Client: How can a nanobody grip helices where oily side chains lie among charges and amides, covering the former without stranding the latter? My target is a FlgN family protein from Caldalkalibacillus, possibly one domain of it.

Target: METHRELLQRLYAETCRIREQLARVHEDMNRNDPAVVEQLQAAVEARGHTIAKLQNLQQEGSLAWTGEEKELLARLREWEPELNERLRSLYTAFARQLQKLNQGKQAAHKYQQPYAAIYTDGTYIDKRK

Starting binder: QVQLVESGGGLVQAGGSLRLSCAASGNIFLLYIRGWYRQTPGSQRELVATIIALGFFRAGNTNYVDSVKGRFTISGDNAKNTVYLQMSSLKPEDTAVYYCNLRLLTLLPDFPYQYWGQGTQVTVSS

Modelled complex:
């Protein structure tokens, strides 16, 4: 079982990684290396799971943060609004570009790997075991 | 503020199917967990199904309570901010008020945010 300190340290590392990766991803899909976009997607997923685990620990009982942990959490909270806005902007830009490709009845298979969920308009991808 | 509106409930015979919908309105973050819960009179709300909707590129993992596995499917549509519960092979035991839930995955503010719909009645007759 991971401690709240371990989860917080992981969250910090994940957030820094996403911030670095976002600097390398262009809103114009044609300018991106697909591997970089896939790495960003995986990092966003990992961060989401880490936040969920931390929230679960907070709900199970009162957490007592040390001074160092409070400072780290404050920094993460300062970064979150800009991070979320950048991610939302990127998602919106990609969704528009994929929609244009679909409306033009062009095959979008060269983009499928890193953009598959966005291209599947209107539905989540079925889970697989 | 986020508001959740359920629809699709009703009366159905055992063995039948229903599809519940839950539309979210307002500002929501990209990272959230959507879920369905159900409640009978005199009992606490029971988790039925969840999906982590990362809101970015792909749907996250789903989870189901054992009693509905193989019969219910949770899915979502990010473009419409809507999550669905497809219910098949319905049993009288599935009779309940069904509530959708949204849980924001955020460090802001000090408390996790959860939002609940008003509920939709599902009644399964034998």
């Amino acid at each position: 079982m991971e401690t709240h300190r371990e989860l917080l340290q992981r969250l910090y590392a994940e957030t820094c990684r996403i911030r670095e990766q976002l600097a390398r991803v262009h809103e114009d899909m044609n300018r991106n290396d697909p591997a970089v976009v896939e790495q960003l997607q995986a990092a966003v997923e990992a961060r989401g799971h880490t936040i969920a685990k931390l929230q679960n620990l907070q709900q199970e009982g009162s957490l007592a943060w040390t001074g160092e942990e409070k400072e780290l959490l404050a920094r993460l909270r300062e970064w979150e609004p800009e991070l979320n806005e950048r991610l939302r902007s990127l998602y919106t830009a990609f969704a528009r570009q994929l929609q244009k490709l679909n409306q033009g009845k062009q095959a979008a298979h060269k983009y499928q790997q890193p953009y598959a969920a966005i291209y599947t308009d209107g539905t989540y991808i079925d889970k697989r075991k | 503020q986020v508001q959740l509106v359920e629809s699709g409930g009703g009366l159905v015979q055992a063995g039948g199917s229903l599809r519940l919908s839950c539309a979210a309105s307002g500002n929501i973050f990209l990272l959230y967990i959507r879920g369905w819960y159900r409640q009978t009179p005199g009992s606490q709300r029971e988790l039925v199904a969840t999906i982590i909707a990362l809101g970015f590129f792909r749907a996250g993992n789903t989870n189901y309570v054992d009693s509905v596995k193989g019969r219910f499917t949770i899915s979502g549509d990010n473009a419409k901010n809507t999550v669905y519960l497809q219910m098949s092979s319905l049993k009288p035991e599935d009779t309940a008020v069904y509530y959708c839930n949204l849980r924001l995955l955020t460090l802001l503010p000090d408390f996790p945010y959860q939002y609940w719909g008003q509920g939709t009645q599902v009644t399964v007759s034998s």

Consultant: It needs hydrophobic packing alongside well-placed polar partners. The structures here are models, so every effect on binding is a prediction. Numbering runs sequentially along each chain, with no antibody scheme, and all mutations are in the binder.

Client: Round one changes L to Y at position 31, Y to H at 32, L to M at 104 and L to F at 105.

Consultant: The modelled interface deteriorates sharply, with no reliable pose. Binder L31 originally rests on target V44, and binder L105 on target G48 and A52. Aromatic rings may crowd those spots, though no mutation is isolated.

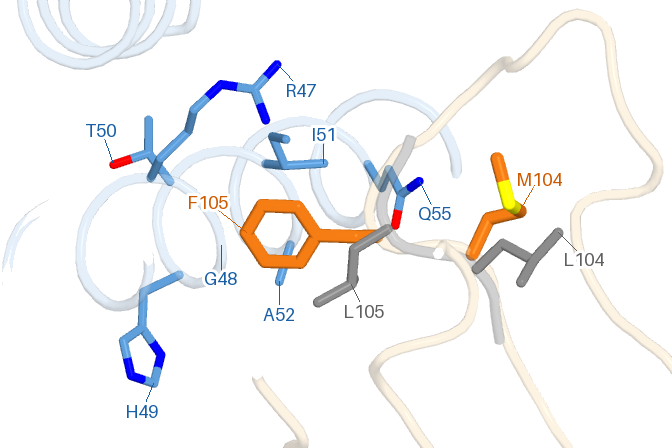
L to F at 105 and L to M at 104, overlaid on the earlier pose near target G48, A52 and Q55, with old side chains gray, new ones orange and the target blue. The close-ups each come from a single predicted structure, whose polar contacts are dashed; a bond that most other predictions lack is treated as absent in the text.

Client: What about L to S at position 54 and F to G at 56?

Consultant: Predicted binding is about level, so the start remains the running best. In CDR2, F56 gives up broad packing on target L40, Q41, V44, L87, L90 and Y91. Position 54 trades contact with target E45 for a hydrogen bond to Q41. That bond may compensate, or the ring may matter less than it appears to.

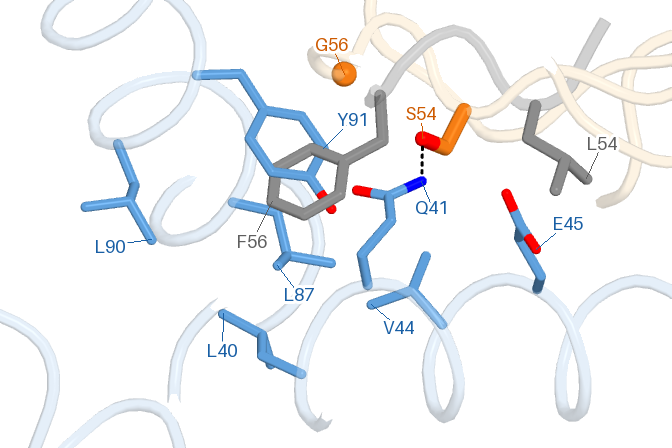
F to G at 56 and L to S at 54, with target Q41, V44, E45 and Y91.

Client: And G to L at position 55 with R to Y at 103?

Consultant: That is computed to be highly unfavorable, and the docking becomes uncertain. In CDR3, R103 hydrogen-bonds to target Q55, N56 and the A52 backbone. Tyrosine cannot supply arginine's several donors, although the added bulk at 55 could also contribute.

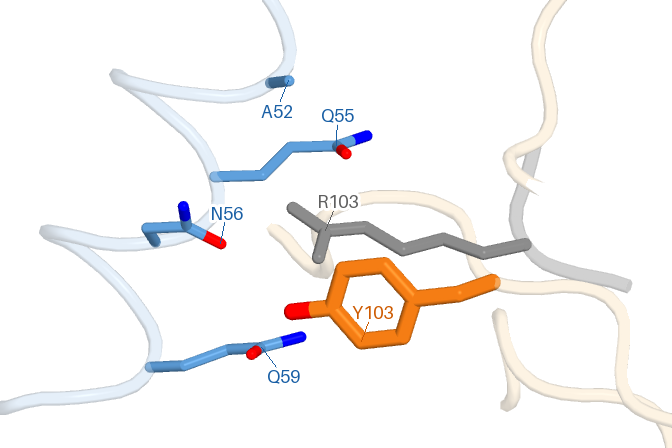
R to Y at 103, overlaid on the earlier pose near target A52, Q55 and N56.

Client: Next come I to K at position 51, F to V at 57, L to K at 107 and D to I at 110.

Consultant: The modelled interaction gets much weaker, without a trustworthy pose. Binder L107 sits against target L11 and L76, plausibly a poor home for a charge. Isoleucine also cannot keep binder D110's salt bridge to target R77.

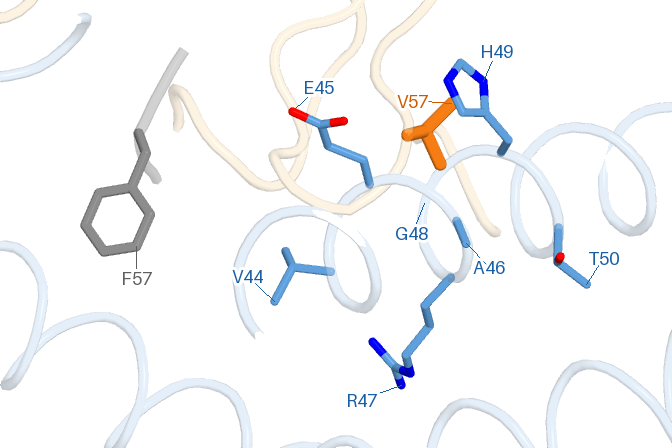
F to V at 57, overlaid on the earlier pose, with target V44 through T50.

Client: How about L to H at position 30, F to I at 56, F to Y at 57 and L to I at 108?

Consultant: By the score it is far inferior, and its placement is unresolved. All four original residues pack on the target, binder F57 against V37, Q41, F94 and I118. Reshaping so much at once may spoil the fit.

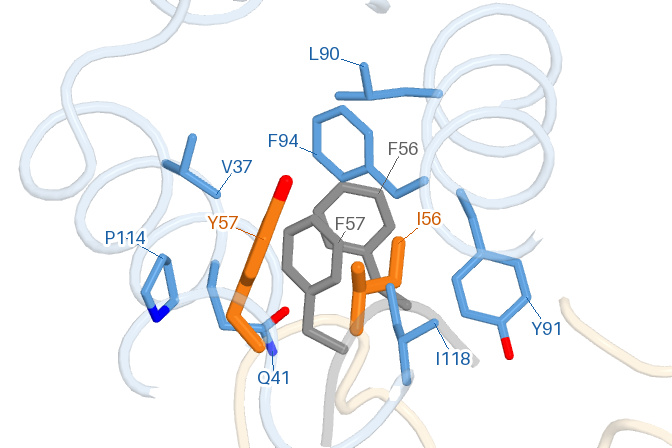
F to Y at 57 and F to I at 56, overlaid on the earlier pose near target V37, Y91 and F94.

Client: Suppose F to Y at position 57 comes with only L to H at 107.

Consultant: This is predicted to impair binding severely, leaving no dependable pose. Both mutations bring polar atoms into largely oily surroundings, around target F94 and L76 respectively. Either could be costly.

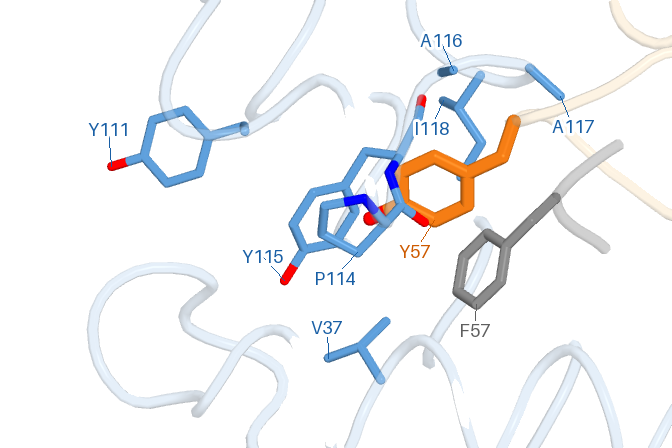
F to Y at 57, overlaid on the earlier pose near target V37, P114 and I118.

Client: What of L to M at position 54, F to I at 56, R to D at 58 and R to Q at 103?

Consultant: The modelled interface deteriorates greatly and has no settled arrangement. Binder R58 forms a salt bridge with target E45, which aspartate would probably repel. Glutamine at 103 may also fall short of arginine's partners.

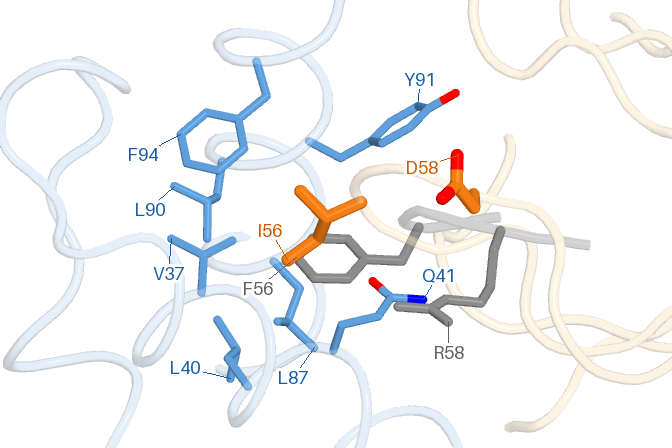
F to I at 56 and R to D at 58, with target Q41, L87 and Y91.

Client: Then F to L at position 29, R to G at 103, L to F at 104 and L to I at 108?

Consultant: These are computed to be very unfavorable, with no credible pose. Glycine removes the hydrogen-bonding side chain at 103, and branching at 108 may disturb its packing on target R77, E80 and P81.

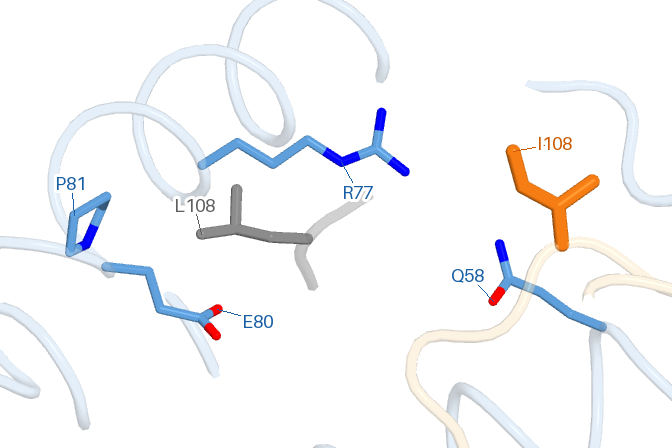
L to I at 108, overlaid on the earlier pose near target R77, E80 and P81.

Client: Take L to S at position 104 and L to W at 107.

Consultant: The modelled interaction gets weaker. Serine keeps the backbone hydrogen bond to target Q55. As the pose shifts, tryptophan leaves target L11 and L76 for a patch including I51, L54, W65 and L73, and the backbone bonds to R77 and E80 disappear. Its wider contact apparently fails to replace leucine's fit.

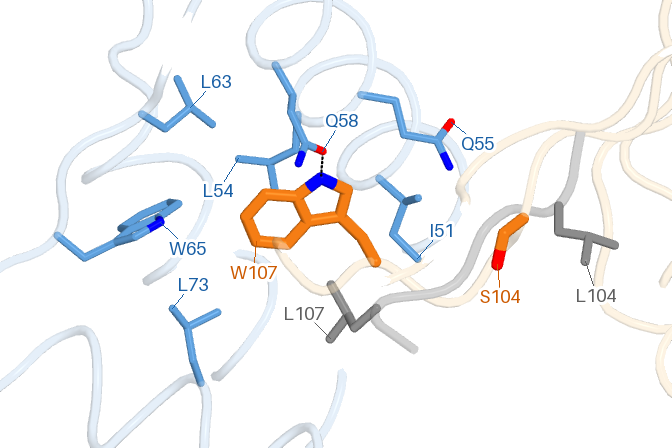
L to W at 107 and L to S at 104, with target I51, L54, W65 and L73.

Client: What follows from A to G at position 59, L to K at 107, L to I at 108 and D to N at 110?

Consultant: The variant is far inferior by the score and cannot be placed reliably. Lysine again brings charge to a leucine's site, while asparagine removes the charge paired with target R77. Their separate costs are unknown.

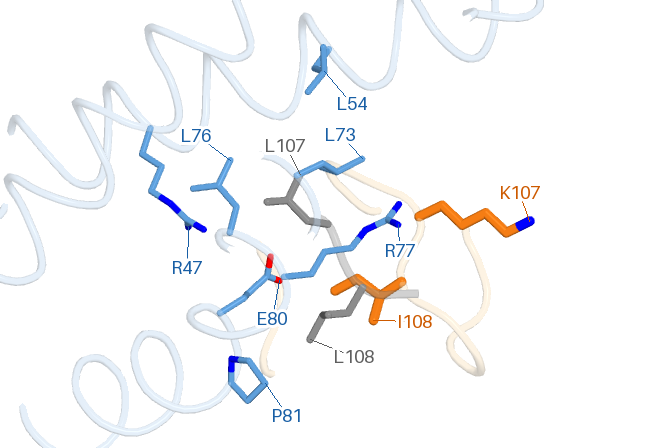
L to K at 107 and L to I at 108, overlaid on the earlier pose near target L76, R77 and E80.

Client: Now F to L at position 29, G to D at 55, L to P at 105 and L to F at 107.

Consultant: The set is predicted to impair binding greatly, and no clear pose emerges. Binder positions 104, 106 and 107 all hydrogen-bond to the target through their backbones, so proline in their midst could distort the loop.

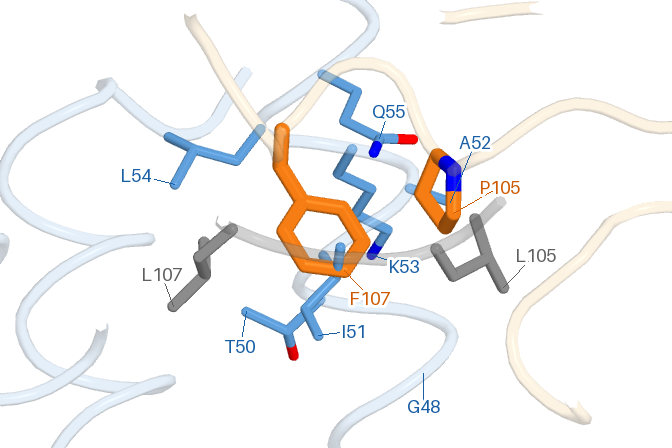
L to F at 107 and L to P at 105, overlaid on the earlier pose near target G48, A52 and Q55.

Client: And I to F at position 51, F to L at 56, A to F at 59 and L to N at 107?

Consultant: The modelled interaction gets far weaker, its geometry uncertain. Binder I51 and A59 both touch target Y124, where two rings might crowd each other. Asparagine also makes position 107 polar.

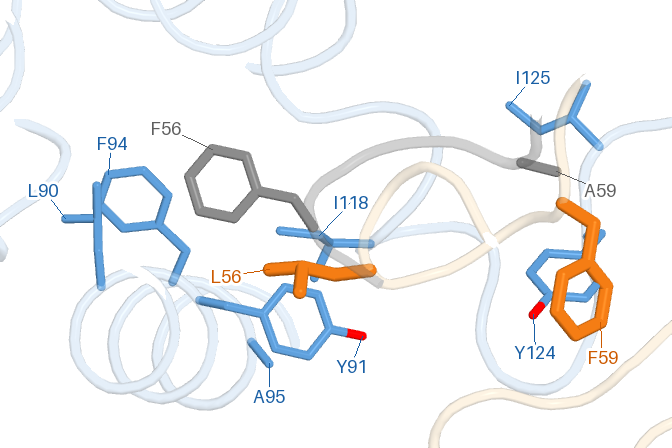
F to L at 56 and A to F at 59, overlaid on the earlier pose near target Y91, F94 and Y124.

Client: Consider F to P at position 56, F to N at 57, T to V at 106 and L to V at 107.

Consultant: The combination is computed to be strongly unfavorable, with no convincing pose. Valine lacks the hydroxyl that binder T106 offers target E80, and the other mutations all shrink hydrophobic side chains. The starting design is still the running best.

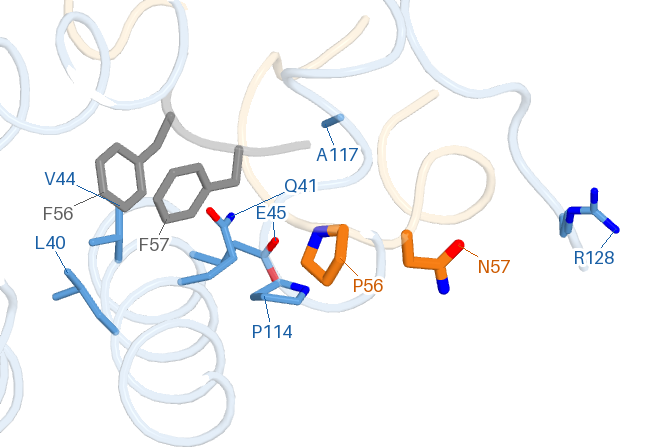
F to N at 57 and F to P at 56, overlaid on the earlier pose near target L40, Q41 and V44.

Client: What about I to E at position 52 with F to P at 56?

Consultant: The pair is predicted to improve binding and becomes the running best. Binder I52 only grazes target H49, whereas glutamate hydrogen-bonds to it. The pose shifts, and proline exchanges phenylalanine's broad contacts for packing on target Y91 and Y115. The new bond or a stiffer CDR2 could explain the gain.

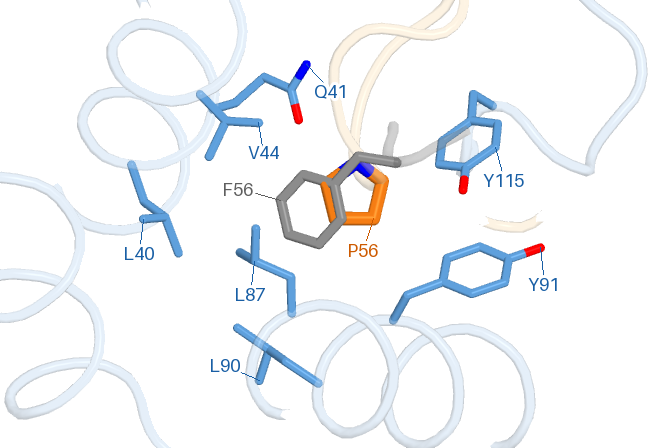
F to P at 56, with target V44, Y91 and Y115.

Client: On that design, L to V at position 30, G to A at 55, F to L at 57 and P to D at 109?

Consultant: The modelled interface improves, and all four are carried forward. Binder D109 turns simple packing on target R77 into a salt bridge. Binder V30 now packs on target N84 and R88, and A55 on Q41. Leucine at 57 retains target Q41 and F94 but loses V37 and L90. Together these seem to outweigh binder E52 nearing the like-charged target E45 in the shifted pose.

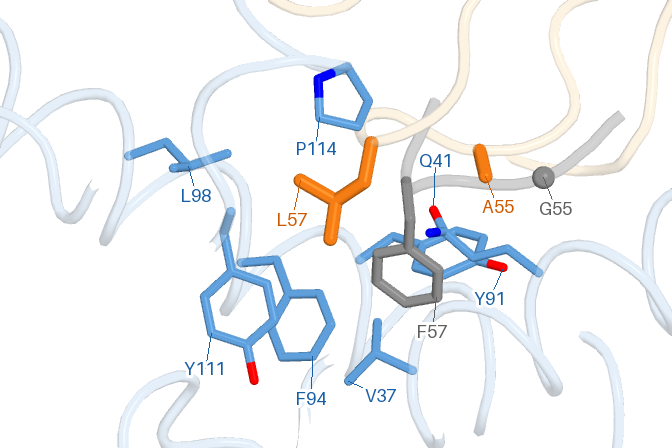
F to L at 57 and G to A at 55, with target V37, Q41 and F94.

Client: Next, V to D at position 30, L to Q at 104, T to R at 106 and Y to S at 113.

Consultant: This is inferior to the running best by the score. Binder D30 gains a salt bridge with target R88, but position 106 loses its hydrogen bond to target E80, and 113 its bond to Q59. Binder L107 also loses its backbone bond to target R77. Those losses probably exceed the gain.

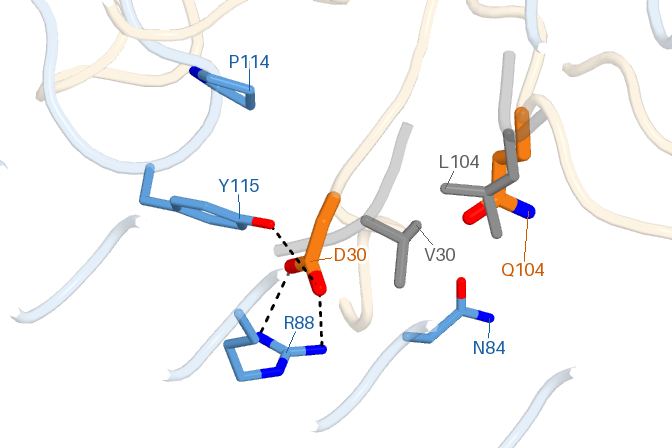
V to D at 30 and L to Q at 104, with target N84 and R88.

Client: How do F to T at position 29 and A to F at 55 fare?

Consultant: The modelled interaction gets weaker. Position 29 stays peripheral. Phenylalanine at 55 extends its packing from target Q41 to V44 and Y91, but the pose moves and binder L57 loses its backbone bond to Q41. The ring may displace the loop.

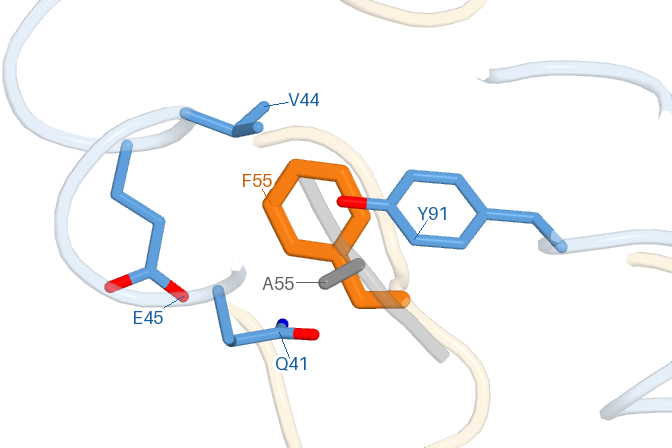
A to F at 55, with target Q41, V44 and Y91.

Client: And F to W at position 29, L to Y at 57, A to I at 59 and R to S at 103?

Consultant: They are computed to be very unfavorable. Binder W29 reaches target E80 and N84, while Y57 and I59 gain backbone bonds to target Y119 and A117. However, Y57 leaves target Q41, and S103 keeps none of arginine's hydrogen bonds, a likely contributor.

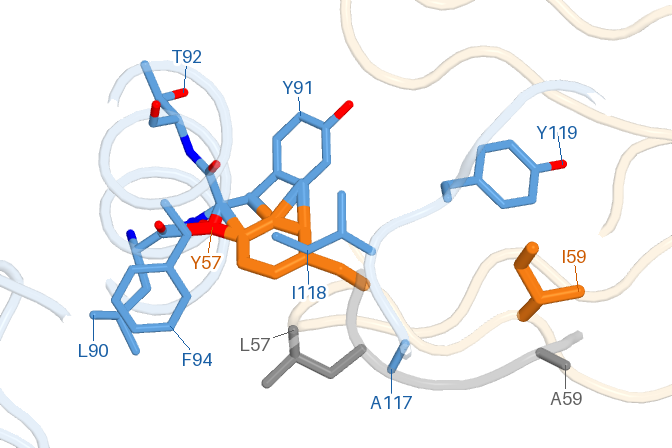
L to Y at 57 and A to I at 59, with the old binder overlaid on the new pose near target Y91, F94 and I118.

Client: Which design comes out best, and what does this target want?

Consultant: The round fifteen design, carrying V30, E52, A55, P56, L57 and D109, is far superior to the start by the score, with a confidently modelled interface.

Final binder: QVQLVESGGGLVQAGGSLRLSCAASGNIFVLYIRGWYRQTPGSQRELVATIEALAPLRAGNTNYVDSVKGRFTISGDNAKNTVYLQMSSLKPEDTAVYYCNLRLLTLLDDFPYQYWGQGTQVTVSS

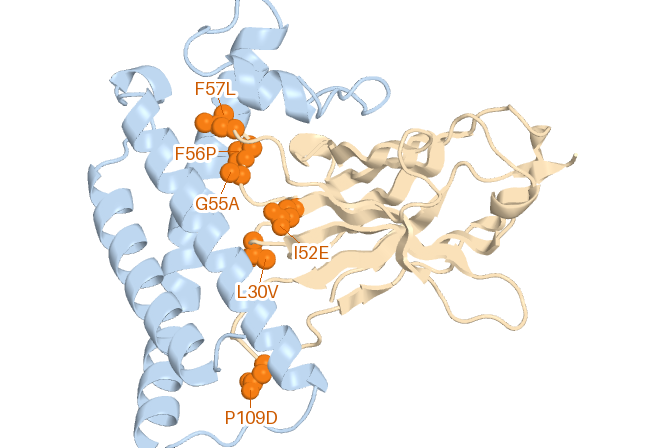
The final complex, with the target pale blue, the binder pale orange and mutated side chains as orange spheres.

In CDR3, the predictions favor binder R103 donating hydrogen bonds to target A52, Q55 and N56, and L107 packing on target L11, I51 and L76. Every variant replacing either fares worse, though always with other mutations present. They also favor keeping binder L105 against target G48 and A52, T106 bonded to E80, Y113 bonded to Q59, and an acid near R77.

In CDR2, they favor a binder acid at 52 for target H49, compact residues at 55 and 56 beside Q41 and Y91, leucine at 57 against F94, and arginine at 58 for E38 and E45. In CDR1, valine at 30 suits target N84 and R88.

They argue against bulk at binder position 55, polar or aromatic replacements at 107, and added packing that costs established hydrogen bonds.